A nanobody against a Pseudomonas DUF2513 protein

The nanobody covers a patch of helix and neighbouring loops on a DUF2513 domain-containing protein from Pseudomonas. The surface mixes exposed aliphatic and aromatic side chains with a glutamine and two glutamates. All structures and binding effects described here are computed, not measured.

Target sequence: MYRDKAIAKQILLWMEANTPAFGSQEIVIREGALGANADLPVFSYHMEILVSGGYLTKVKSEVSGFYQLTWKGHDLIPTL

Starting nanobody: EVQLVESGGGLVQAGGSLRLSCVASGITIANDVMAWYRQPPGNERDWVATIFGDRAVYADSVKGRFTVSRDNAKNTLYLQMNSLEPEDTATYYCWDQNNGIWGQGTLVTVSS

Here is the predicted structure of the unmutated complex.
Amino acid sequence: MYRDKAIAKQILLWMEANTPAFGSQEIVIREGALGANADLPVFSYHMEILVSGGYLTKVKSEVSGFYQLTWKGHDLIPTL
Amino acid sequence: EVQLVESGGGLVQAGGSLRLSCVASGITIANDVMAWYRQPPGNERDWVATIFGDRAVYADSVKGRFTVSRDNAKNTLYLQMNSLEPEDTATYYCWDQNNGIWGQGTLVTVSS
Repeated sequence: MYRDKAIAKQILLWMEANTPAFGSQEIVIREGALGANADLPVFSYHMEILVSGGYLTKVKSEVSGFYQLTWKGHDLIPTL
Repeated sequence: EVQLVESGGGLVQAGGSLRLSCVASGITIANDVMAWYRQPPGNERDWVATIFGDRAVYADSVKGRFTVSRDNAKNTLYLQMNSLEPEDTATYYCWDQNNGIWGQGTLVTVSS
């Protein structure tokens, strides 16, 4: 699966604009950033590499499946 | 003081319907990401549905049977539950993701 910088940018831009302090739920990120017809394997792949790269983090909370931008994630946006 | 209060739970026969309400006070929920979670007896809290903007997303187990909605004039979130099954038995919680606030829960029991 190829890394697509445009998809990464769409995800990060949406999260910068819309994610509250408690993070955003993964399915909300997918629907908000890419829309109802997003390719789920492609979306999941980009979420995984953005997390492993340190640009997103999994939020520790009472519930699972929440993500937040890191400092590095914010800094990545203008390079994409 | 910010509160979310759920109501509308109770005992219902399998195949029946219930509508849950979550009334917010101290905040306006119209622009918030709002969710329903449920905790079956002796189990962890599971995601049910989330509403954001004019969109809603559902857990696979409830898709097509449950509908989340809100009434901004009443500052209230709803969960319409149709075709209820015994596996839907749980305490249902309302959650405001933007403010990090949970309701106290309302018990739904589905009997066969």

Numbering runs sequentially along each chain, without an antibody scheme. The nanobody's CDR2 lies against the target's helical Ile27, Val28 and Glu31 and reaches Gln25, while CDR3 faces loop residues Pro20, Phe22, Val63 and Phe66. From the framework, Tyr37 meets target Val63, Trp47 meets Gln25 and Ile27, and Trp102 meets Glu62 and Val63. Each variant is made from the template, the best design so far. Mutations are always in the nanobody.

With arginine 55 to lysine and valine 57 to alanine, both in CDR2, the binder is predicted to be a far weaker hit than the template. Arg55 hydrogen-bonds to the backbone of target Glu31, and Val57 packs against Ile27 and Glu31. No reliable pose emerges, perhaps because lysine lacks the guanidinium's geometry and alanine covers less surface.

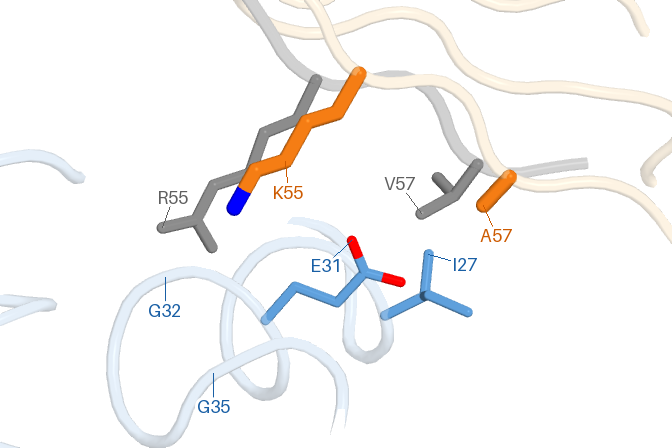
Arginine 55 to lysine and valine 57 to alanine by target Ile27 and Glu31, with old side chains gray, new ones orange and target residues blue. Dashes in these pictures mark polar contacts in a single prediction; the text follows the consensus of the predictions, so the two can differ.

Combining threonine 50 to serine in CDR2 with asparagine 98 to tyrosine and asparagine 99 to serine in CDR3 gives much worse predicted binding. Thr50 hydrogen-bonds to target Gln25 and rests on Val28, while both asparagines graze Phe22 and Asn98 also Pro20. Serine keeps the hydroxyl but drops a methyl, though without a dependable pose the cause stays open.

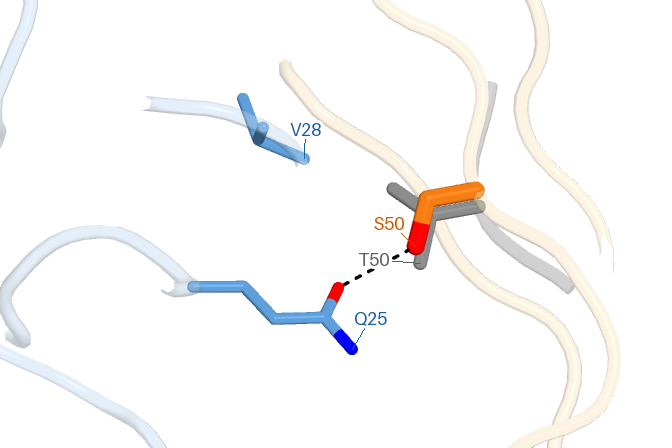
Threonine 50 to serine beside target Gln25 and Val28.

For asparagine 98 to glycine, asparagine 99 to tyrosine and glycine 100 to serine, all in CDR3, the modelled interface binds worse. Ser100 packs on target Phe22, which glycine only brushed, and Arg55 gains a salt bridge to Glu31. But Gly98 holds no steady contact, Tyr99 only skims Phe22, and Trp95 leaves Val63. Those losses may outweigh the gains.

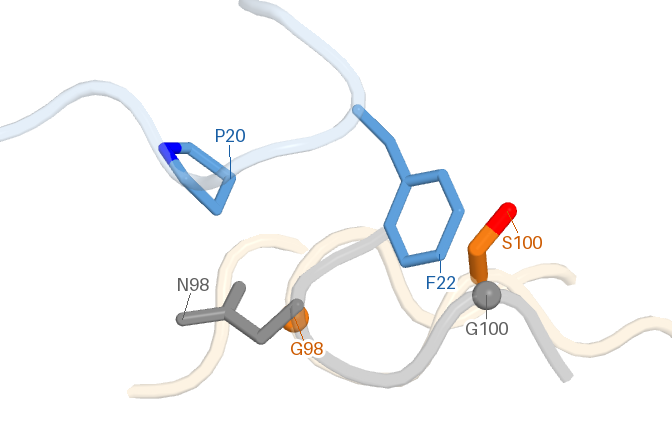
Asparagine 98 to glycine and glycine 100 to serine near target Pro20 and Phe22.

Together, threonine 50 to serine, phenylalanine 52 to leucine and glycine 100 to leucine probably lower affinity sharply, according to the model. Phe52, in CDR2, lies across target Val28 and Glu31, and leucine may be a poor substitute for its flat ring. The complex is too uncertain to tell.

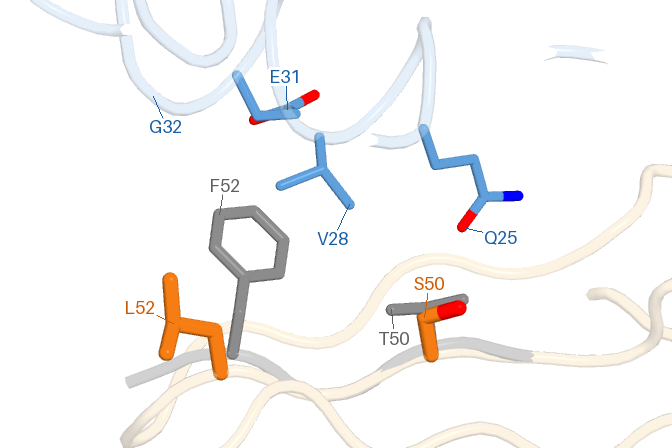
Phenylalanine 52 to leucine and threonine 50 to serine, overlaid on the earlier pose, by target Gln25, Val28 and Glu31.

Given glutamine 97 to lysine, asparagine 99 to histidine and glycine 100 to valine, the variant is expected to fall far short of the template. Gln97, in CDR3, packs on target Phe66. Lysine would put a charge near that ring and valine would stiffen the loop, but no credible pose distinguishes these possibilities.

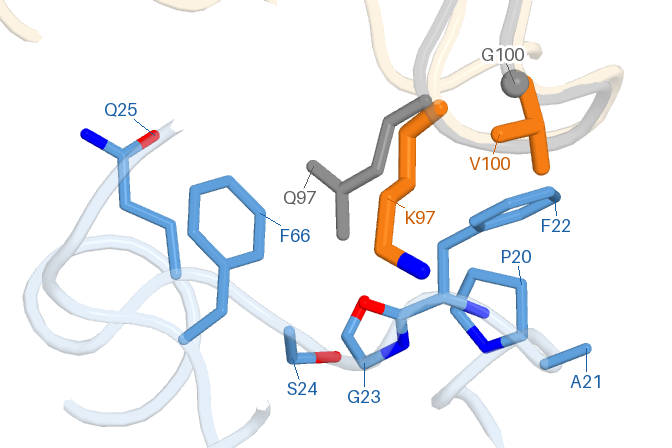
Glutamine 97 to lysine and glycine 100 to valine, overlaid on the earlier pose, near target Phe22, Gln25 and Phe66.

With phenylalanine 52 to glycine, arginine 55 to asparagine and valine 57 to alanine, one would expect much weaker binding. All three side chains that meet target Glu31 shrink at once, presumably uncovering the helix, and the nanobody finds no settled position.

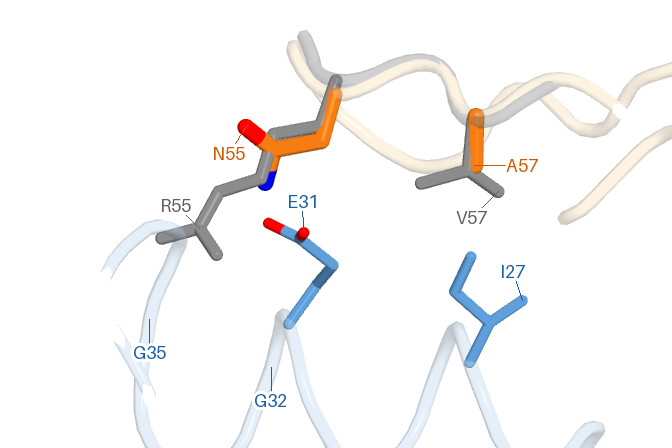
Valine 57 to alanine and arginine 55 to asparagine, overlaid on the earlier pose, by target Ile27 and Glu31.

The binder carrying phenylalanine 52 to asparagine and glycine 100 to aspartate is a far weaker predicted hit. Its pose is unresolved. A small amide replaces the ring on target Val28 and a charge arrives near Phe22, both plausibly poor matches for nonpolar surface.

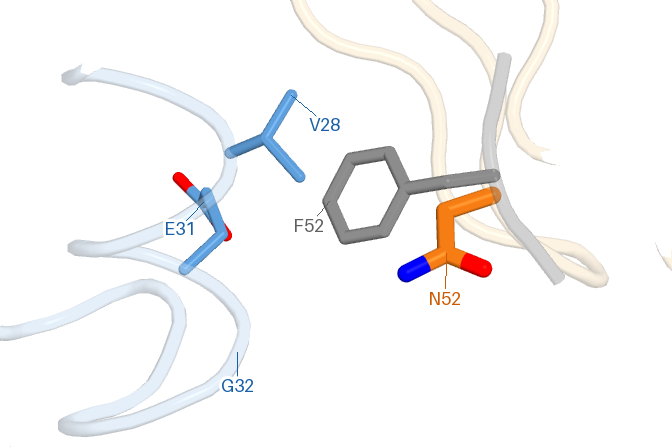
Phenylalanine 52 to asparagine beside target Val28 and Glu31.

The variant with phenylalanine 52 to methionine and glutamine 97 to leucine binds much worse in the calculation. Both new residues are hydrophobic, yet neither replacement can be placed reliably on the target. Greasiness alone seems insufficient against Val28 and Phe66; shape or the glutamine's amide may matter.

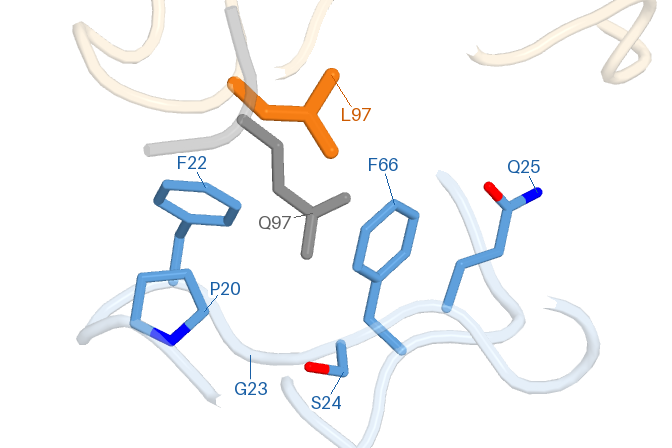
Glutamine 97 to leucine near target Gln25 and Phe66.

With threonine 50 to leucine and asparagine 99 to methionine, the interface is predicted to bind worse. Leu50 trades threonine's contacts with target Gln25 and Val28 for Ile27, while Met99 still only grazes Phe22. Tyr37 moves from Val63 to hydrogen-bond with Gln25, and framework Arg45 reaches Val63. Trp47 loses Gln25 and Val57 loses Ile27, suggesting that the longer leucine displaces its neighbours.

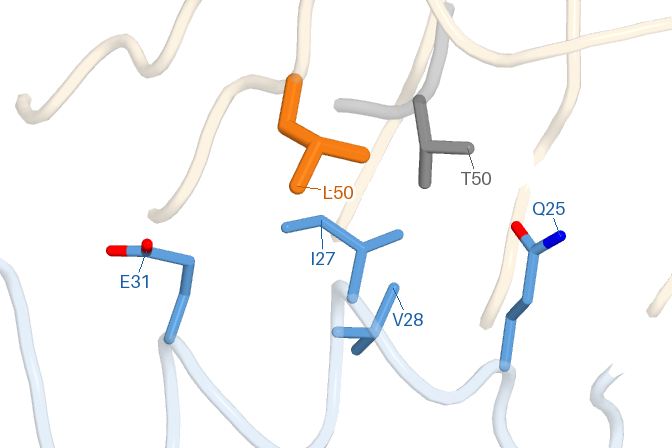
Threonine 50 to leucine among target Gln25, Ile27 and Val28.

In the model, valine 57 to leucine with tryptophan 95 to serine probably lowers affinity. Leu57 keeps valine's contacts, but Ser95, in CDR3, abandons the tryptophan's packing on target Val63 and Phe66. Thr50 loses Val28, and Trp102 loses its hydrogen bond to Glu62. New contacts, including Arg45 pairing with Glu62 and Val33 meeting Val28, apparently cannot replace the missing ring.

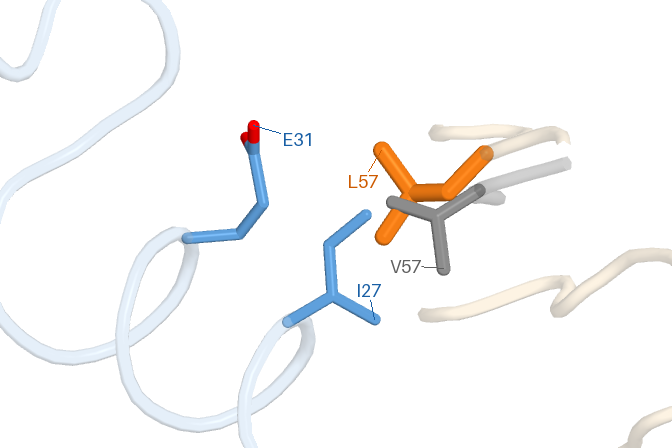
Valine 57 to leucine against target Ile27 and Glu31.

Glutamine 97 to tyrosine, asparagine 98 to tryptophan and asparagine 99 to methionine should leave the variant well short of the template in predicted binding. Three consecutive enlargements may crowd CDR3 against target Pro20, Phe22 and Phe66, though no trustworthy pose confirms it.

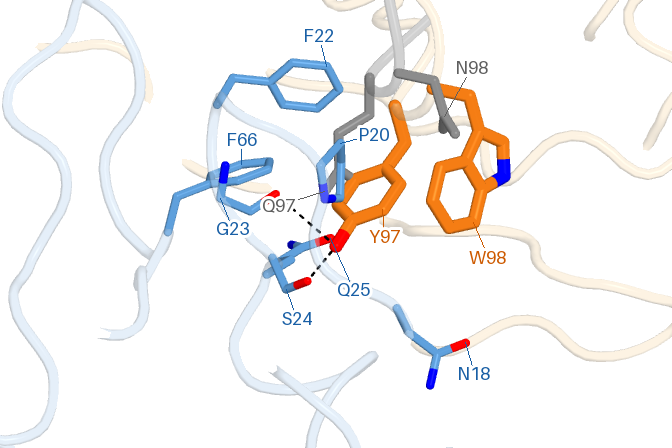
Glutamine 97 to tyrosine and asparagine 98 to tryptophan near target Pro20, Phe22 and Phe66.

One would expect threonine 50 to isoleucine, arginine 55 to lysine and asparagine 99 to alanine to weaken binding greatly. Isoleucine adds bulk by target Gln25 and Val28, and lysine again replaces the donor to the Glu31 backbone. Either could explain the undetermined pose.

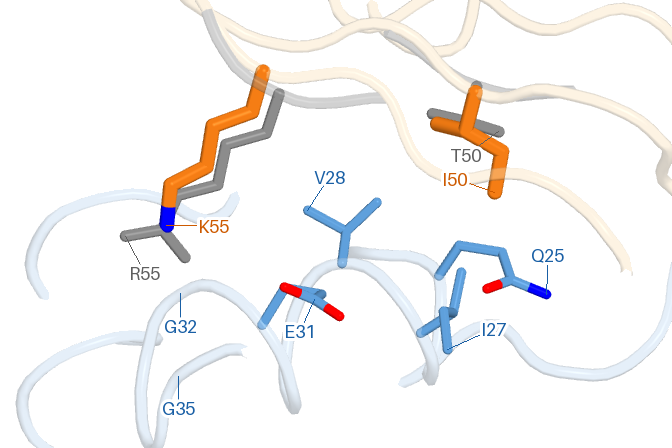
Threonine 50 to isoleucine and arginine 55 to lysine by target Gln25, Val28 and Glu31.

With threonine 50 to aspartate, phenylalanine 52 to methionine and glycine 100 to proline, the binder is a much weaker hit by prediction. It has no convincing pose. A carboxylate beside target Val28 could be costly to bury, the neighbouring ring is gone, and proline constrains CDR3.

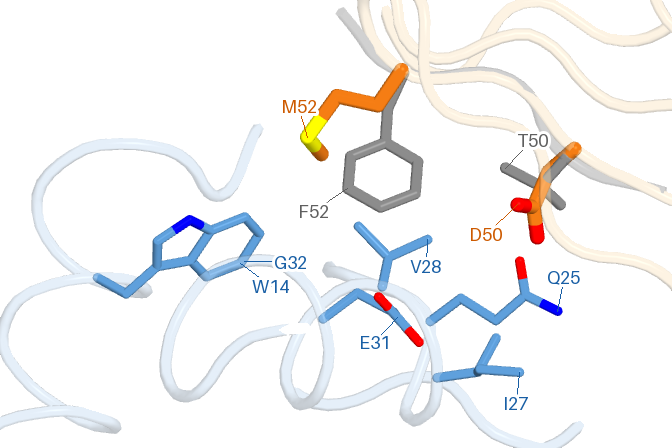
Phenylalanine 52 to methionine and threonine 50 to aspartate, overlaid on the earlier pose, by target Gln25, Val28 and Glu31.

The variant with threonine 50 to serine, arginine 55 to isoleucine and valine 57 to isoleucine is computed to bind far worse. Isoleucine's side chain cannot reproduce arginine's hydrogen bond to target Glu31, a possible cause, but the placement is too doubtful to separate the three changes.

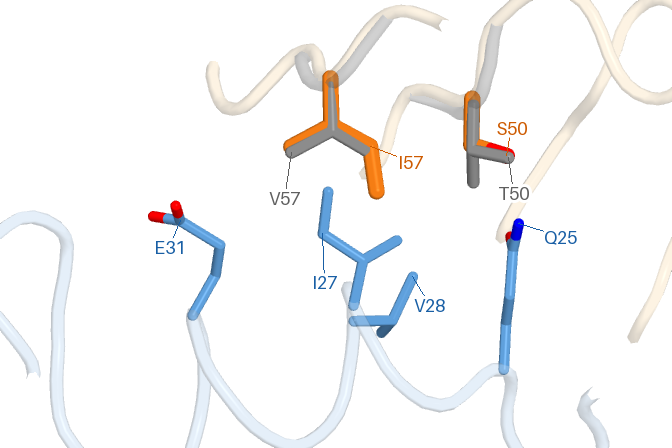
Valine 57 to isoleucine and threonine 50 to serine, overlaid on the earlier pose, by target Gln25, Ile27 and Val28.

For threonine 50 to valine, tryptophan 95 to phenylalanine and glycine 100 to alanine, the modelled interface binds better. Val50 keeps threonine's shape but only brushes target Gln25 and Val28, and Gln97 now supplies a hydrogen bond to Gln25. Phe95 packs on Phe22 instead of Val63 and Phe66, and Ala100 joins it. Better coverage of Phe22 may be the benefit, though no mutation is isolated. This variant becomes the template.

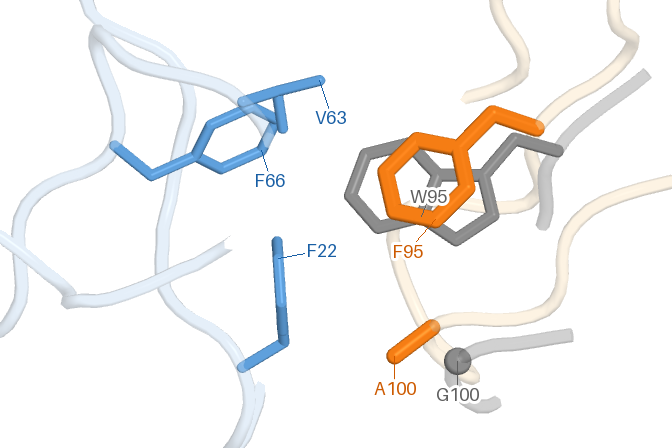
Tryptophan 95 to phenylalanine and glycine 100 to alanine by target Phe22, Val63 and Phe66.

The model suggests that valine 33 to phenylalanine, in CDR1, with phenylalanine 52 to threonine lowers affinity greatly. Where valine grazed target Val28, Phe33 packs on Trp14, Val28, Glu31 and Gly32, and Tyr37 and Val50 also gain packing. However, Thr52 makes no lasting contact, Arg55 loses its bond to Glu31, and Gln97 loses Gln25 and Phe66. Relocating the ring seems to disturb the whole arrangement.

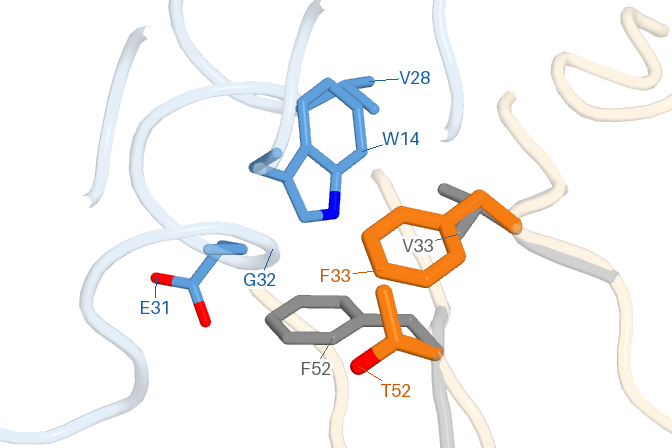
Valine 33 to phenylalanine and phenylalanine 52 to threonine by target Trp14, Val28 and Glu31, with the old binder overlaid on the new pose.

Given glutamine 97 to leucine and asparagine 98 to phenylalanine, binding is expected to fall far below the template's. Leucine cannot hydrogen-bond to target Gln25, and a ring may be too large where Asn98 skims Pro20. Neither idea can be checked, as the pose is unreliable.

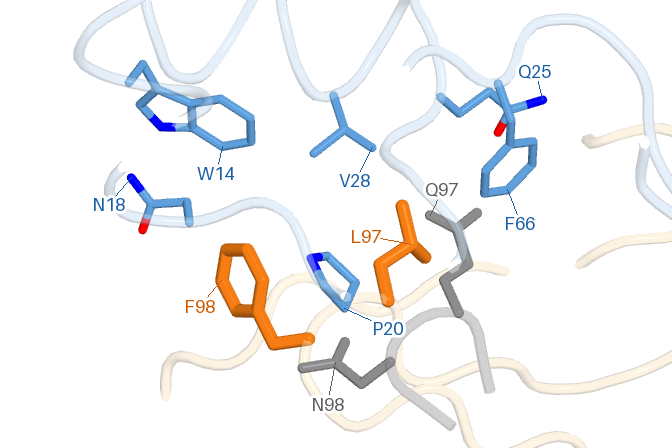
Glutamine 97 to leucine and asparagine 98 to phenylalanine near target Pro20, Gln25 and Phe66.

With asparagine 98 to valine and alanine 100 to phenylalanine, one would expect tighter binding than the template's. Val98 packs properly on target Pro20. Phe100 keeps alanine's contact with Phe22 and extends to Ser61, Val63 and Phe66, while Phe95 leaves Phe22. The ring appears to bridge the two target loops, although the pair shares the credit. Both mutations are kept.

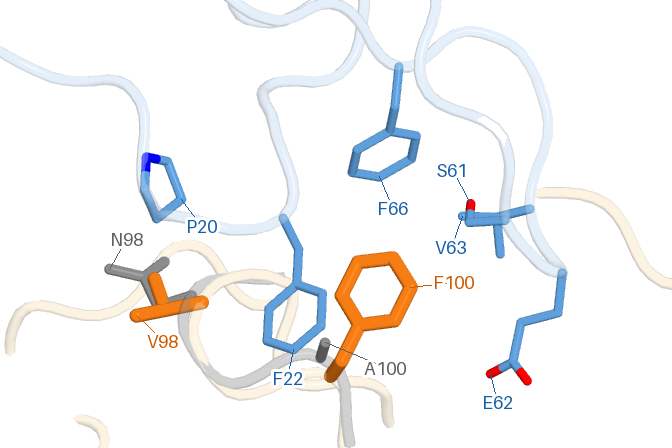
Alanine 100 to phenylalanine and asparagine 98 to valine among target Pro20, Phe22, Val63 and Phe66.

This is the best design overall, carrying Val50, Phe95, Val98 and Phe100. It is predicted to bind far better than the start, with a confidently modelled interface.

Final nanobody: EVQLVESGGGLVQAGGSLRLSCVASGITIANDVMAWYRQPPGNERDWVAVIFGDRAVYADSVKGRFTVSRDNAKNTLYLQMNSLEPEDTATYYCFDQVNFIWGQGTLVTVSS

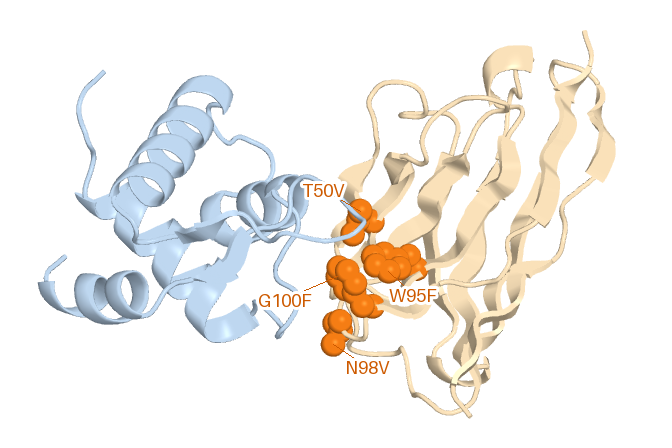
The final complex, with the target pale blue, the nanobody pale orange and side chains that differ from the start as orange spheres.

Against the target's helix, the predictions favor a compact, branched residue at nanobody position 50, Phe52 over Val28 and Glu31, Arg55 bonded to the Glu31 backbone, and a small aliphatic residue such as Val57 on Ile27. Against the loops, they favor Gln97 linking Gln25 and Phe66, a modest hydrophobe at 98 on Pro20, and an aromatic at 100 spanning Phe22, Val63 and Phe66. Framework Tyr37, Trp47 and Trp102 complete the interface, and position 95 stays aromatic even without a direct packing role. They disfavor replacing Phe52, Arg55 or Gln97, putting a large ring at 98, or moving away from valine's size at 50. Because mutations always came in groups, these are trends rather than isolated effects.